# Side-chain changes in a minibinder for the ribonuclease P protein

A tyrosine sits on a helix of the ribonuclease P protein component from Acidobacteriota, at a site where aromatic rings share the surface with many lysines and arginines. That site was the target of a 64-residue minibinder. All structures and binding effects described here were predicted by computation, not measured.

Target sequence: MYADLRLRKHADFQSVYGRSRKQHARQMAYFFAPREDEGTGPRVGLTVGKVMGKAHDRNRIKRRLRAAIRANAALLTSPVDVILHPRRSVLEVEFEKLKADVADVFRAVQRSASRARS

Starting binder: NPDANDPGDRIIMRGMDKYVARVRALQRAKANGVPMSDEELKRRKDILFRIYAKYFFSDEDAEQ

In silico complex, binder last:
């Protein structure tokens, strides 16, 4: 059995965007805010617009990021919603670097979320 | 600015920044006393999201 880490509803994306400010990392911009429902775990959503490239490039970006998110799932434990907004460099970056960069994002989010809850 | 390194990233980030700014302007207007119900605020936010969604999402990413 695995945990569902996906942020799925457009209303939840709207809520995060309206309650947060853009943050910058090496391979992505990101946004995050506390969950507004009664769920206890984190949720991570991806924003990959048509201007990022052709469908196969967008699908490759999503696939690589989802793998990196799964590899770092233990770093987020708070009820926080996170949106990752990848740069095109995600197509080219070595996967171990992508994993490390996602880890840095998740640590920063978790530090902020833990401080607010504790 | 990391977003300035790629033209596609710039376009997406500008669209996202405009969306966020317009949502925040609506929220601020309501907080400052402009008569607007919670339902009307939600309606206007939904309209804004649809206007800007094509910059952030593809059809295969759309979920309700």
């Amino acid at each position: 059995m695995y945990a569902d880490l996906r942020l799925r509803k457009h209303a939840d994306f709207q809520s995060v965007y309206g309650r947060s400010r853009k943050q910058h990392a090496r391979q992505m911009a990101y946004f995050f805010a506390p969950r507004e429902d009664e769920g206890t775990g984190p949720r991570v959503g991806l924003t990959v617009g048509k201007v990022m490239g052709k469908a196969h490039d967008r699908n490759r970006i999503k696939r690589r990021l989802r793998a990196a998110i799964r590899a770092n799932a233990a770093l987020l434990t708070s009820p926080v919603d996170v949106i990752l907004h990848p740069r095109r460099s995600v197509l080219e970056v070595e996967f171990e670097k992508l994993k490390a960069d996602v880890a840095d994002v998740f640590r920063a989010v978790q530090r902020s979320a833990s401080r607010a809850r504790s | 600015n990391p977003d300035a390194n790629d033209p596609g990233d710039r376009i997406i980030m500008r669209g996202m920044d405009k969306y966020v700014a317009r949502v925040r302007a609506l929220q601020r207007a309501k907080a400052n006393g402009v008569p607007m119900s919670d339902e009307e605020l939600k309606r206007r936010k939904d309209i804004l999201f649809r206007i800007y969604a094509k910059y952030f999402f593809s059809d295969e990413d759309a979920e309700q």

The tyrosine, target Tyr17, met the binder's first helix, as did target strand residues Phe31 and His85. The binder's second helix lay against target His10, Gln14 and Thr47, and its acidic tail reached target Lys50, Arg58 and Lys62. Each variant below was made from, and compared with, the parent sequence, meaning the best design up to that point. All changes were in the binder.

1. Phe57→Gly was predicted to weaken binding. In the parent sequence, this phenylalanine sat in the loop just after the second helix and rested against target Phe13. The glycine variant could not be placed reliably on the target. Removing the ring and loosening the backbone may both have contributed, and phenylalanine was retained.

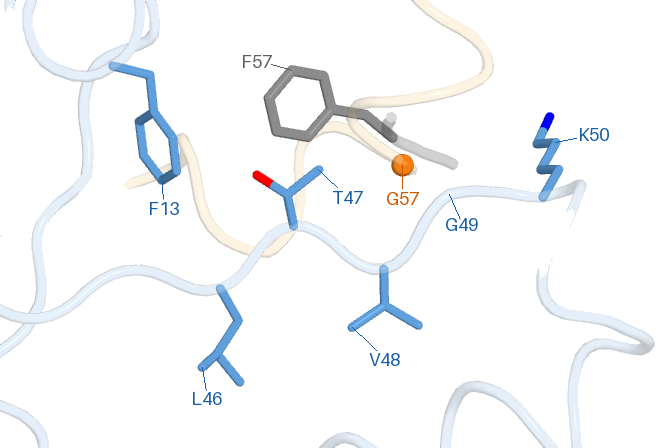
Phe57→Gly near target Phe13 and Leu46 through Lys50, with the old side chain in gray, the new residue in orange and target residues in blue. Each close-up shows one of several predicted models, with close polar atoms joined by dashes; the discussion ignores those that don't recur across predictions.

2. With Phe57→Leu, the modelled interface deteriorated. Leucine kept the position hydrophobic, yet no dependable bound arrangement emerged. This suggested that a greasy side chain alone was not enough beside target Phe13, and that the size and flat shape of the phenyl ring mattered. The parent sequence stayed as it was.

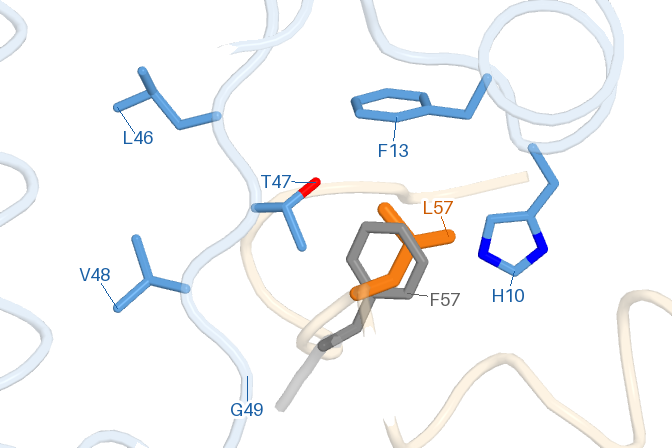
Phe57→Leu with target His10, Phe13 and Leu46 through Gly49.

3. Asp3→Ser left predicted binding about the same. The aspartate, in the binder's opening loop, had formed a salt bridge with target Arg87, whereas serine only grazed target Ser89. A charge pair near a chain end may be worth little, since water competes for both partners. The change was not carried forward.

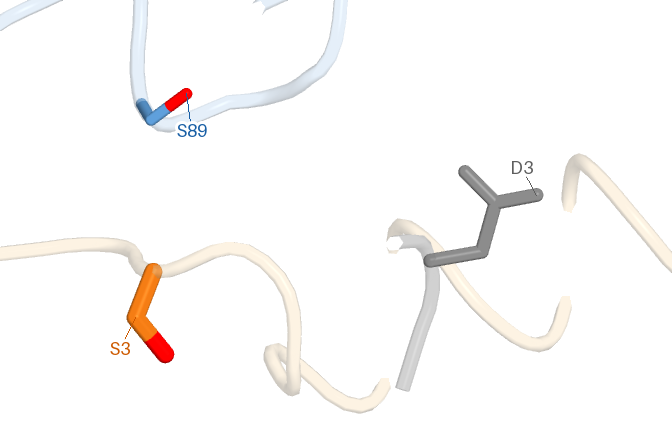
Asp3→Ser beside target Ser89, with the old binder laid onto the new pose.

4. Lys54→Trp made the modelled interface deteriorate sharply. The lysine, on the second helix, had only brushed target Lys50, so its contacts did not explain so large an effect, and the variant's placement was too uncertain to interpret. A bulky ring may have disturbed the binder's own packing or its approach to the target. Lysine stayed.

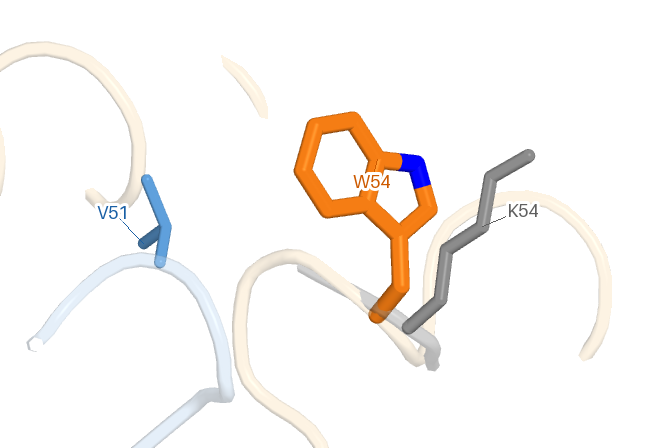
Lys54→Trp shown with target Val51.

5. Asp9→Arg weakened predicted binding. From the first helix, the aspartate had lain against target Arg87 and hydrogen-bonded to the backbone of target Arg88. The arginine variant gave no trustworthy picture of the complex, but bringing a positive charge toward these arginines was a plausible source of trouble. The starting design remained the parent sequence.

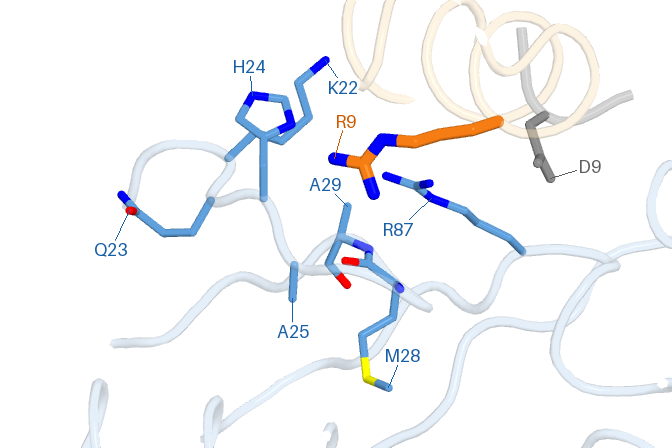
Asp9→Arg among target residues including Lys22, Met28, Ala29 and Arg87.

6. With Met16→Leu, the modelled interface improved. Both side chains reached from the first helix to target Tyr17, Phe31 and His85, so the shorter, branched leucine probably fitted the same aromatic patch more snugly. Elsewhere, binder Asp9 gained contact with target Arg88, binder Val20 met target Phe31, and binder Arg24 hydrogen-bonded to the backbone of target Gly18. This variant became the parent sequence.

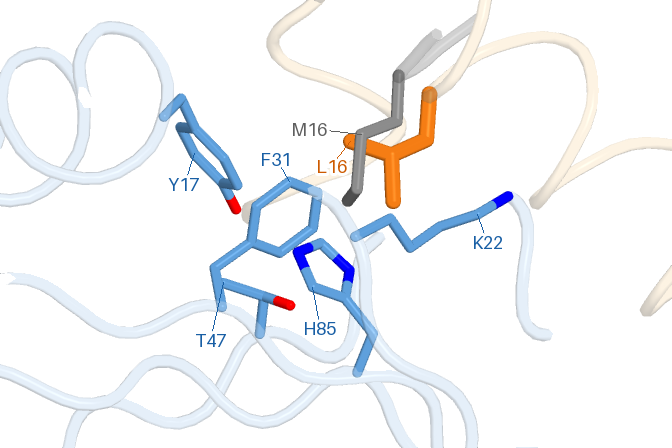
Met16→Leu with target Tyr17, Lys22, Phe31, Thr47 and His85.

7. Leu16→Phe was predicted to weaken binding greatly. Leucine had nestled among target Tyr17, Phe31 and His85, but with phenylalanine the binder found no convincing position. An aromatic patch does not necessarily have room for another ring, and this one may have been too broad and rigid for the space. Leucine was kept.

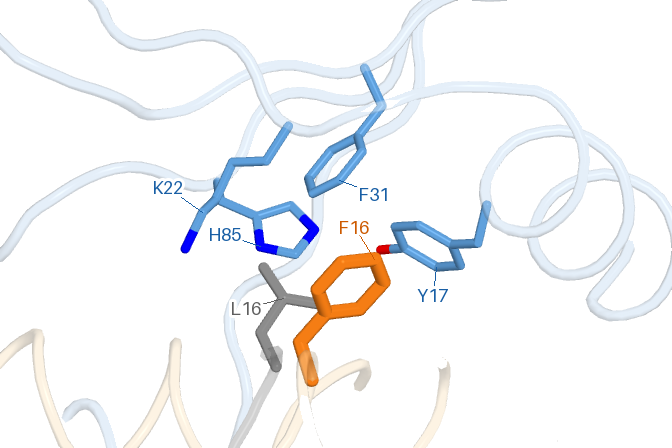
Leu16→Phe with target Tyr17, Lys22, Phe31 and His85.

8. Gln64→Met made little difference to the modelled interface. The glutamine at the very end of the binder had leaned on target His10, while methionine held no lasting contact with the target. The terminal contact therefore seemed dispensable, as might be expected of a mobile chain end. The parent sequence kept glutamine.

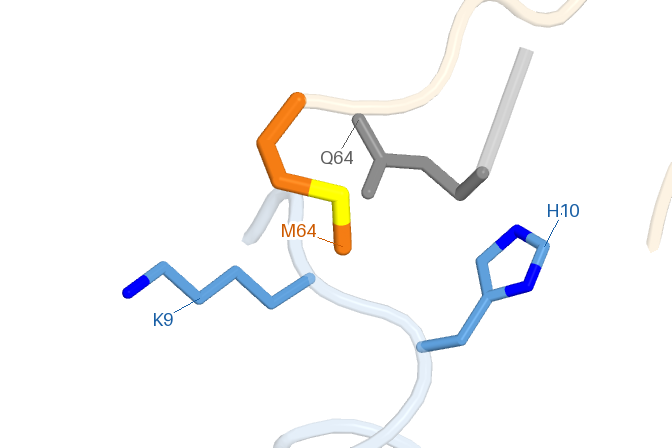
Gln64→Met near target Lys9 and His10, with the old binder superimposed on the new pose.

9. Asp9→Tyr was predicted to strengthen binding substantially. Aspartate had touched target Arg87 and Arg88 and hydrogen-bonded to the latter's backbone. Tyrosine bonded instead to the backbone of target Ala29 and lay against target Met52, Pro86 and Arg87. A ring tipped with a hydroxyl can cover nonpolar surface while satisfying a backbone group, which probably suited this spot. Binder Asp6 and Met13 also gained contacts, although binder Phe56 lost its packing against target Thr47 and His85. Tyr9 joined Leu16 in the parent sequence.

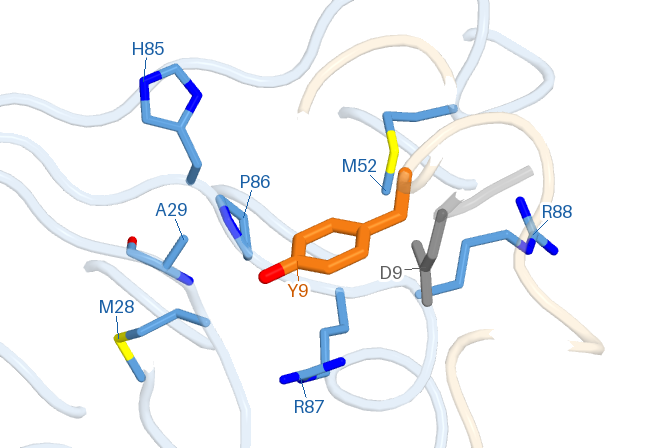
Asp9→Tyr with target Met28, Ala29, Met52 and His85 through Arg88.

10. After Asp61→Asn, predicted binding was essentially unchanged. This tail aspartate had formed a salt bridge with target Lys62. The neutral amide instead settled against target Leu46 and Thr47, hydrogen-bonding to the threonine and to the leucine's backbone, while the contacts of binder Phe56 also shifted. The new interactions may have roughly repaid the lost charge pair. Aspartate was retained.

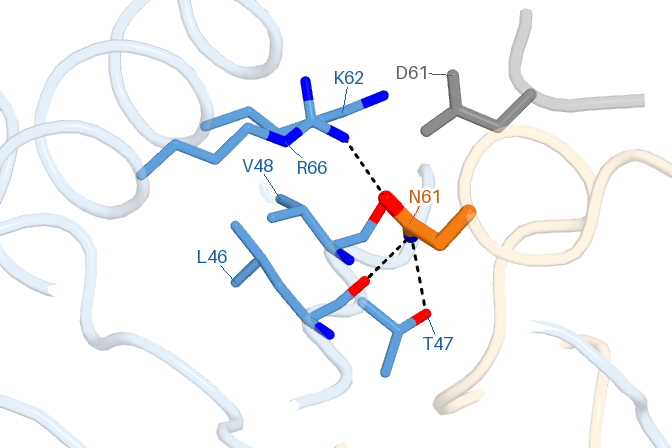
Asp61→Asn near target Leu46, Thr47, Val48, Lys62 and Arg66, with the old binder overlaid on the new pose.

11. With Tyr19→Thr, the modelled interface deteriorated severely. The binder's tyrosine had extended from the first helix to target Tyr17, but threonine kept no stable hold on the target. Binder Leu16 also parted from target His85, and binder Met13 lost its packing against target Ala29 and its hydrogen bond to target Lys22. The ring may thus have helped seat the whole helix. Tyrosine stayed.

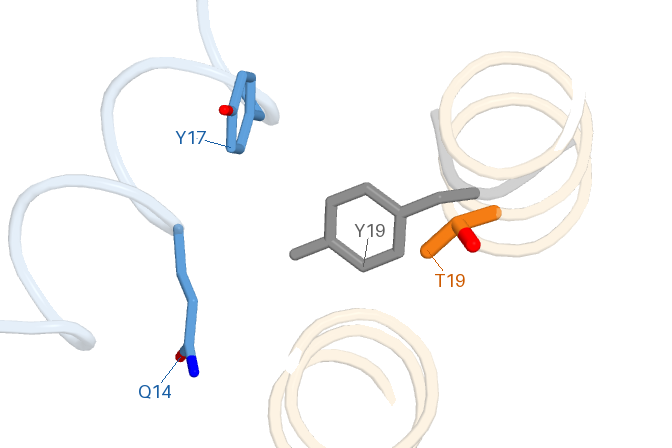
Tyr19→Thr beside target Gln14 and Tyr17.

12. Asp61→Glu had no appreciable effect on predicted binding. The longer acid preserved the salt bridge with target Lys62, touched and hydrogen-bonded to target Thr47, and made a backbone hydrogen bond with target His10. Meanwhile, binder Glu60 lost its own bridge to that lysine. The tail appeared to redistribute its contacts without a net gain, and the change was set aside.

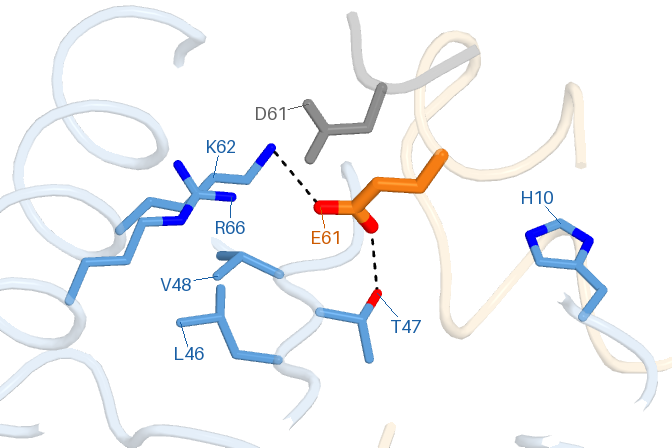
Asp61→Glu with target His10, Leu46 through Val48, Lys62 and Arg66.

13. With Glu63→Asn, the modelled interface held steady. The glutamate, near the end of the tail, had made only glancing contact with target Arg8 and His10, and asparagine just skimmed the histidine. Binder Phe56 picked up a contact with target His85. Little seemed to depend on the charge at position 63 in this parent sequence, which went on unchanged.

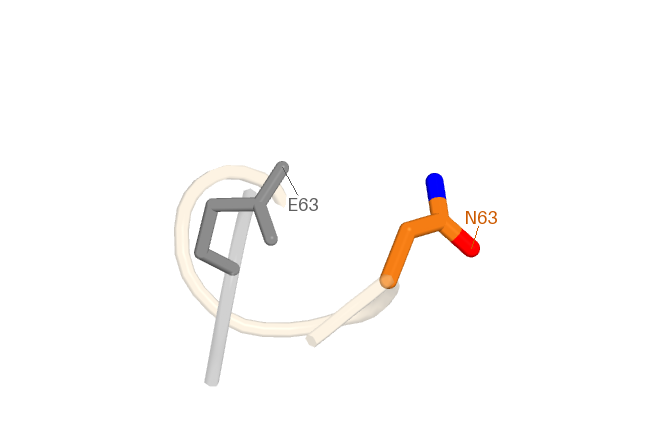
Glu63→Asn with the old binder laid onto the new pose and no target residue close enough to be drawn.

14. Leu16→Pro greatly weakened predicted binding. Leucine had contacted target Tyr17, Phe31 and His85, whereas proline reached only the histidine. Contacts near the start of the binder were rearranged too, with binder Tyr9 leaving target Met52 and binder Asp6 trading target Arg88 for Arg87. Proline lacks the backbone hydrogen-bond donor that a helix uses, so distortion may have compounded the lost packing. Leucine remained.

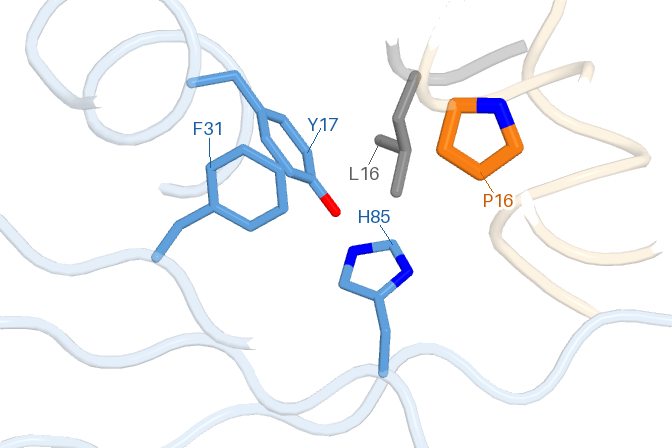
Leu16→Pro with target Tyr17, Phe31 and His85.

15. Tyr9→Glu caused a large deterioration in the modelled interface. Glutamate still touched target Met52 and Arg87, but gave up target Pro86 and the bond to the backbone of target Ala29. Like the original aspartate, it bonded to the backbone of target Arg88. With both acids and arginine faring less well than tyrosine, this position seemed to reward shape and reach more than charge. Tyrosine was kept.

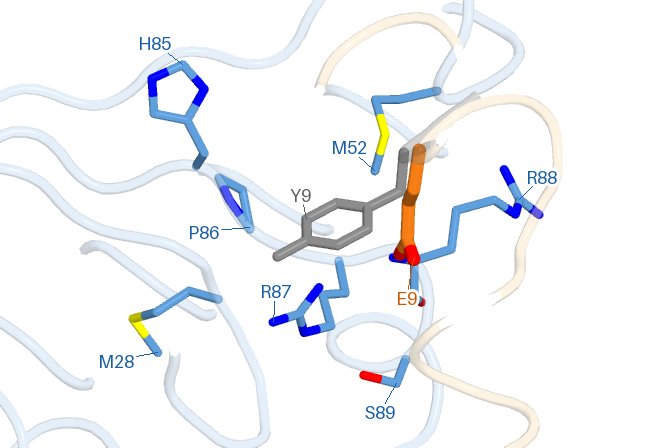
Tyr9→Glu with target Met28, Met52 and His85 through Ser89.

16. Ile12→Trp was predicted to weaken binding. Isoleucine, on the first helix, had rested against target Val51 and Met52. Tryptophan kept those partners and spread onto target Thr47, Val48, Gly49, His85 and Pro86, while binder Met13 lost its hydrogen bond to target Lys22 and its packing against target Ala29. The wider footprint may have reflected crowding more than a good fit. The change was dropped.

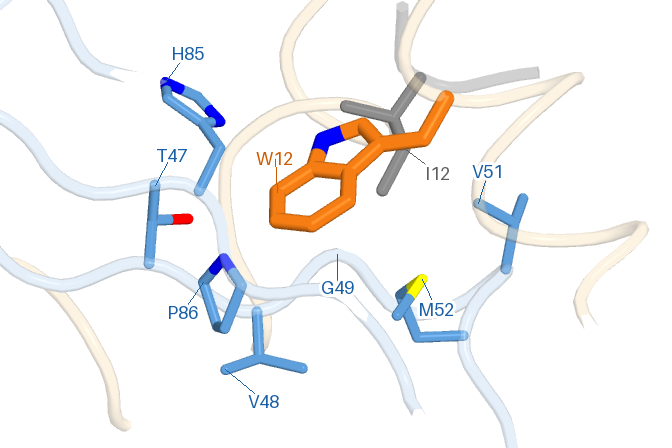
Ile12→Trp among target Thr47 through Gly49, Val51, Met52, His85 and Pro86.

17. Tyr19→Ala made the modelled interface deteriorate steeply. The contact with target Tyr17 disappeared, alanine found no consistent partner, and binder Met13 lost its backbone hydrogen bond with target Lys22. Alanine suits helices well, unlike threonine, so the missing aromatic side chain was the likelier common cause of both results at this position. The parent sequence kept Tyr19.

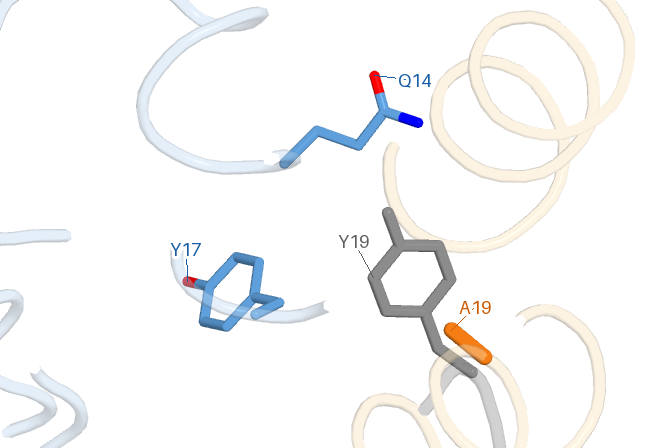
Tyr19→Ala beside target Gln14 and Tyr17.

18. Ile12→Ala was predicted to strengthen binding. Isoleucine had pressed against target Val51 and Met52, while alanine scarcely reached the valine. Elsewhere, binder Phe56 gained packing against target Tyr17 and His85, and binder Ser58 made a backbone hydrogen bond with target Thr47, although binder Met13 and Asp46 lost contacts. Taken with the tryptophan result, this suggested that less bulk let other parts of the binder settle better. Ala12 entered the parent sequence.

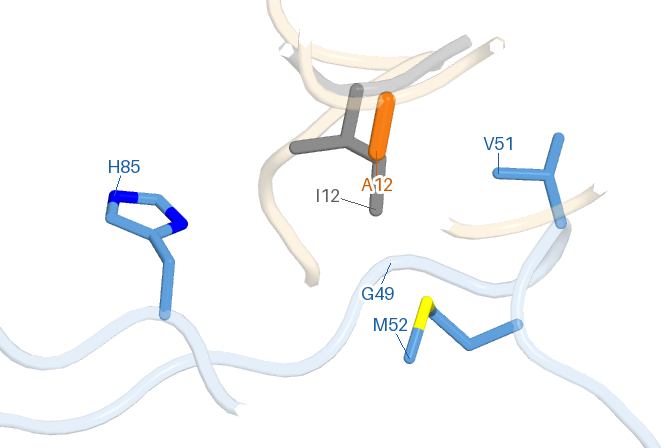
Ile12→Ala with target Gly49, Val51, Met52 and His85.

19. With Phe57→Trp, the modelled interface deteriorated. Both rings lay against target His10, Phe13 and Thr47, and the losses came farther along the tail. Binder Ala62 left target Phe13, and binder Glu63 lost the salt bridge and backbone hydrogen bond it had by then formed with target Arg8. The larger ring may have displaced the tail, which fitted the earlier signs that this position favored phenylalanine's particular shape. Phenylalanine stayed.

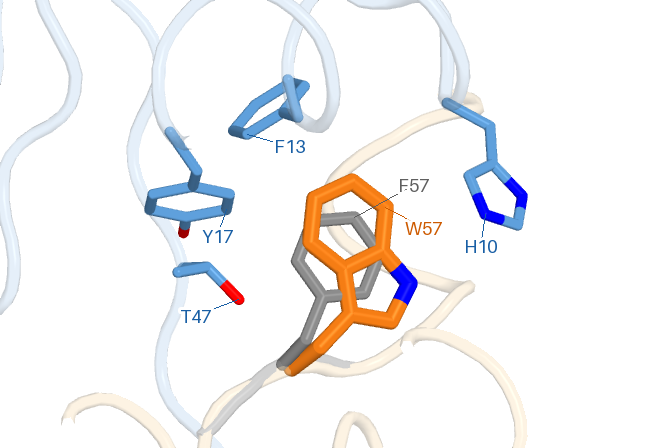
Phe57→Trp with target His10, Phe13, Tyr17 and Thr47.

The best design overall was variant 18, carrying Asp9→Tyr + Ile12→Ala + Met16→Leu. Its modelled interface was greatly improved over the starting one and was predicted with confidence.

Final binder: NPDANDPGYRIAMRGLDKYVARVRALQRAKANGVPMSDEELKRRKDILFRIYAKYFFSDEDAEQ

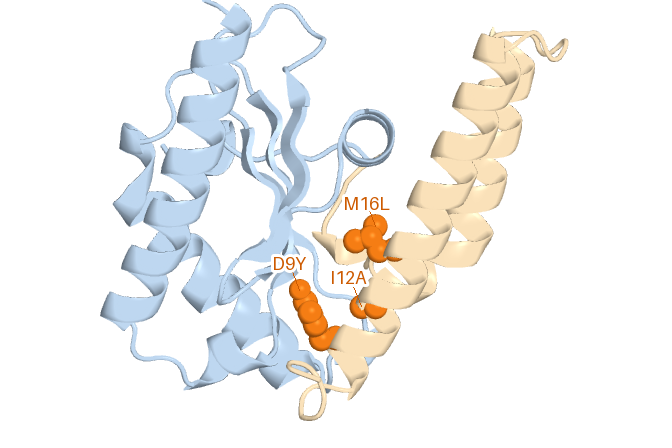
The whole final complex, with the target in pale blue, the binder in pale orange and the side chains that differ from the start as orange spheres.

Against this target, the predictions favored a helix with carefully sized side chains along its binding face. Binder position 9 did best with tyrosine, which combined packing against target Met52, Pro86 and Arg87 with a hydrogen bond to the backbone of target Ala29. Position 12 favored a small residue, even at the cost of direct contact. Position 16 favored a compact aliphatic side chain, leucine, against target Tyr17, Phe31 and His85, and position 19 favored keeping its aromatic ring on target Tyr17. Beyond the second helix, phenylalanine was the best residue tried at position 57, beside target His10, Phe13 and Thr47.

The predictions disfavored charged residues at binder position 9, tryptophan at 12 or 54, phenylalanine or proline at 16, small residues at 19, and either shrinking or enlarging the side chain at 57. Acidic residues in the binder's end loops paired with the target's lysines and arginines, but the single changes tried at positions 3, 61, 63 and 64 mattered little. Even on this positively charged surface, predicted binding appeared to depend more on the fit of a few aromatic and aliphatic side chains than on any one salt bridge tested.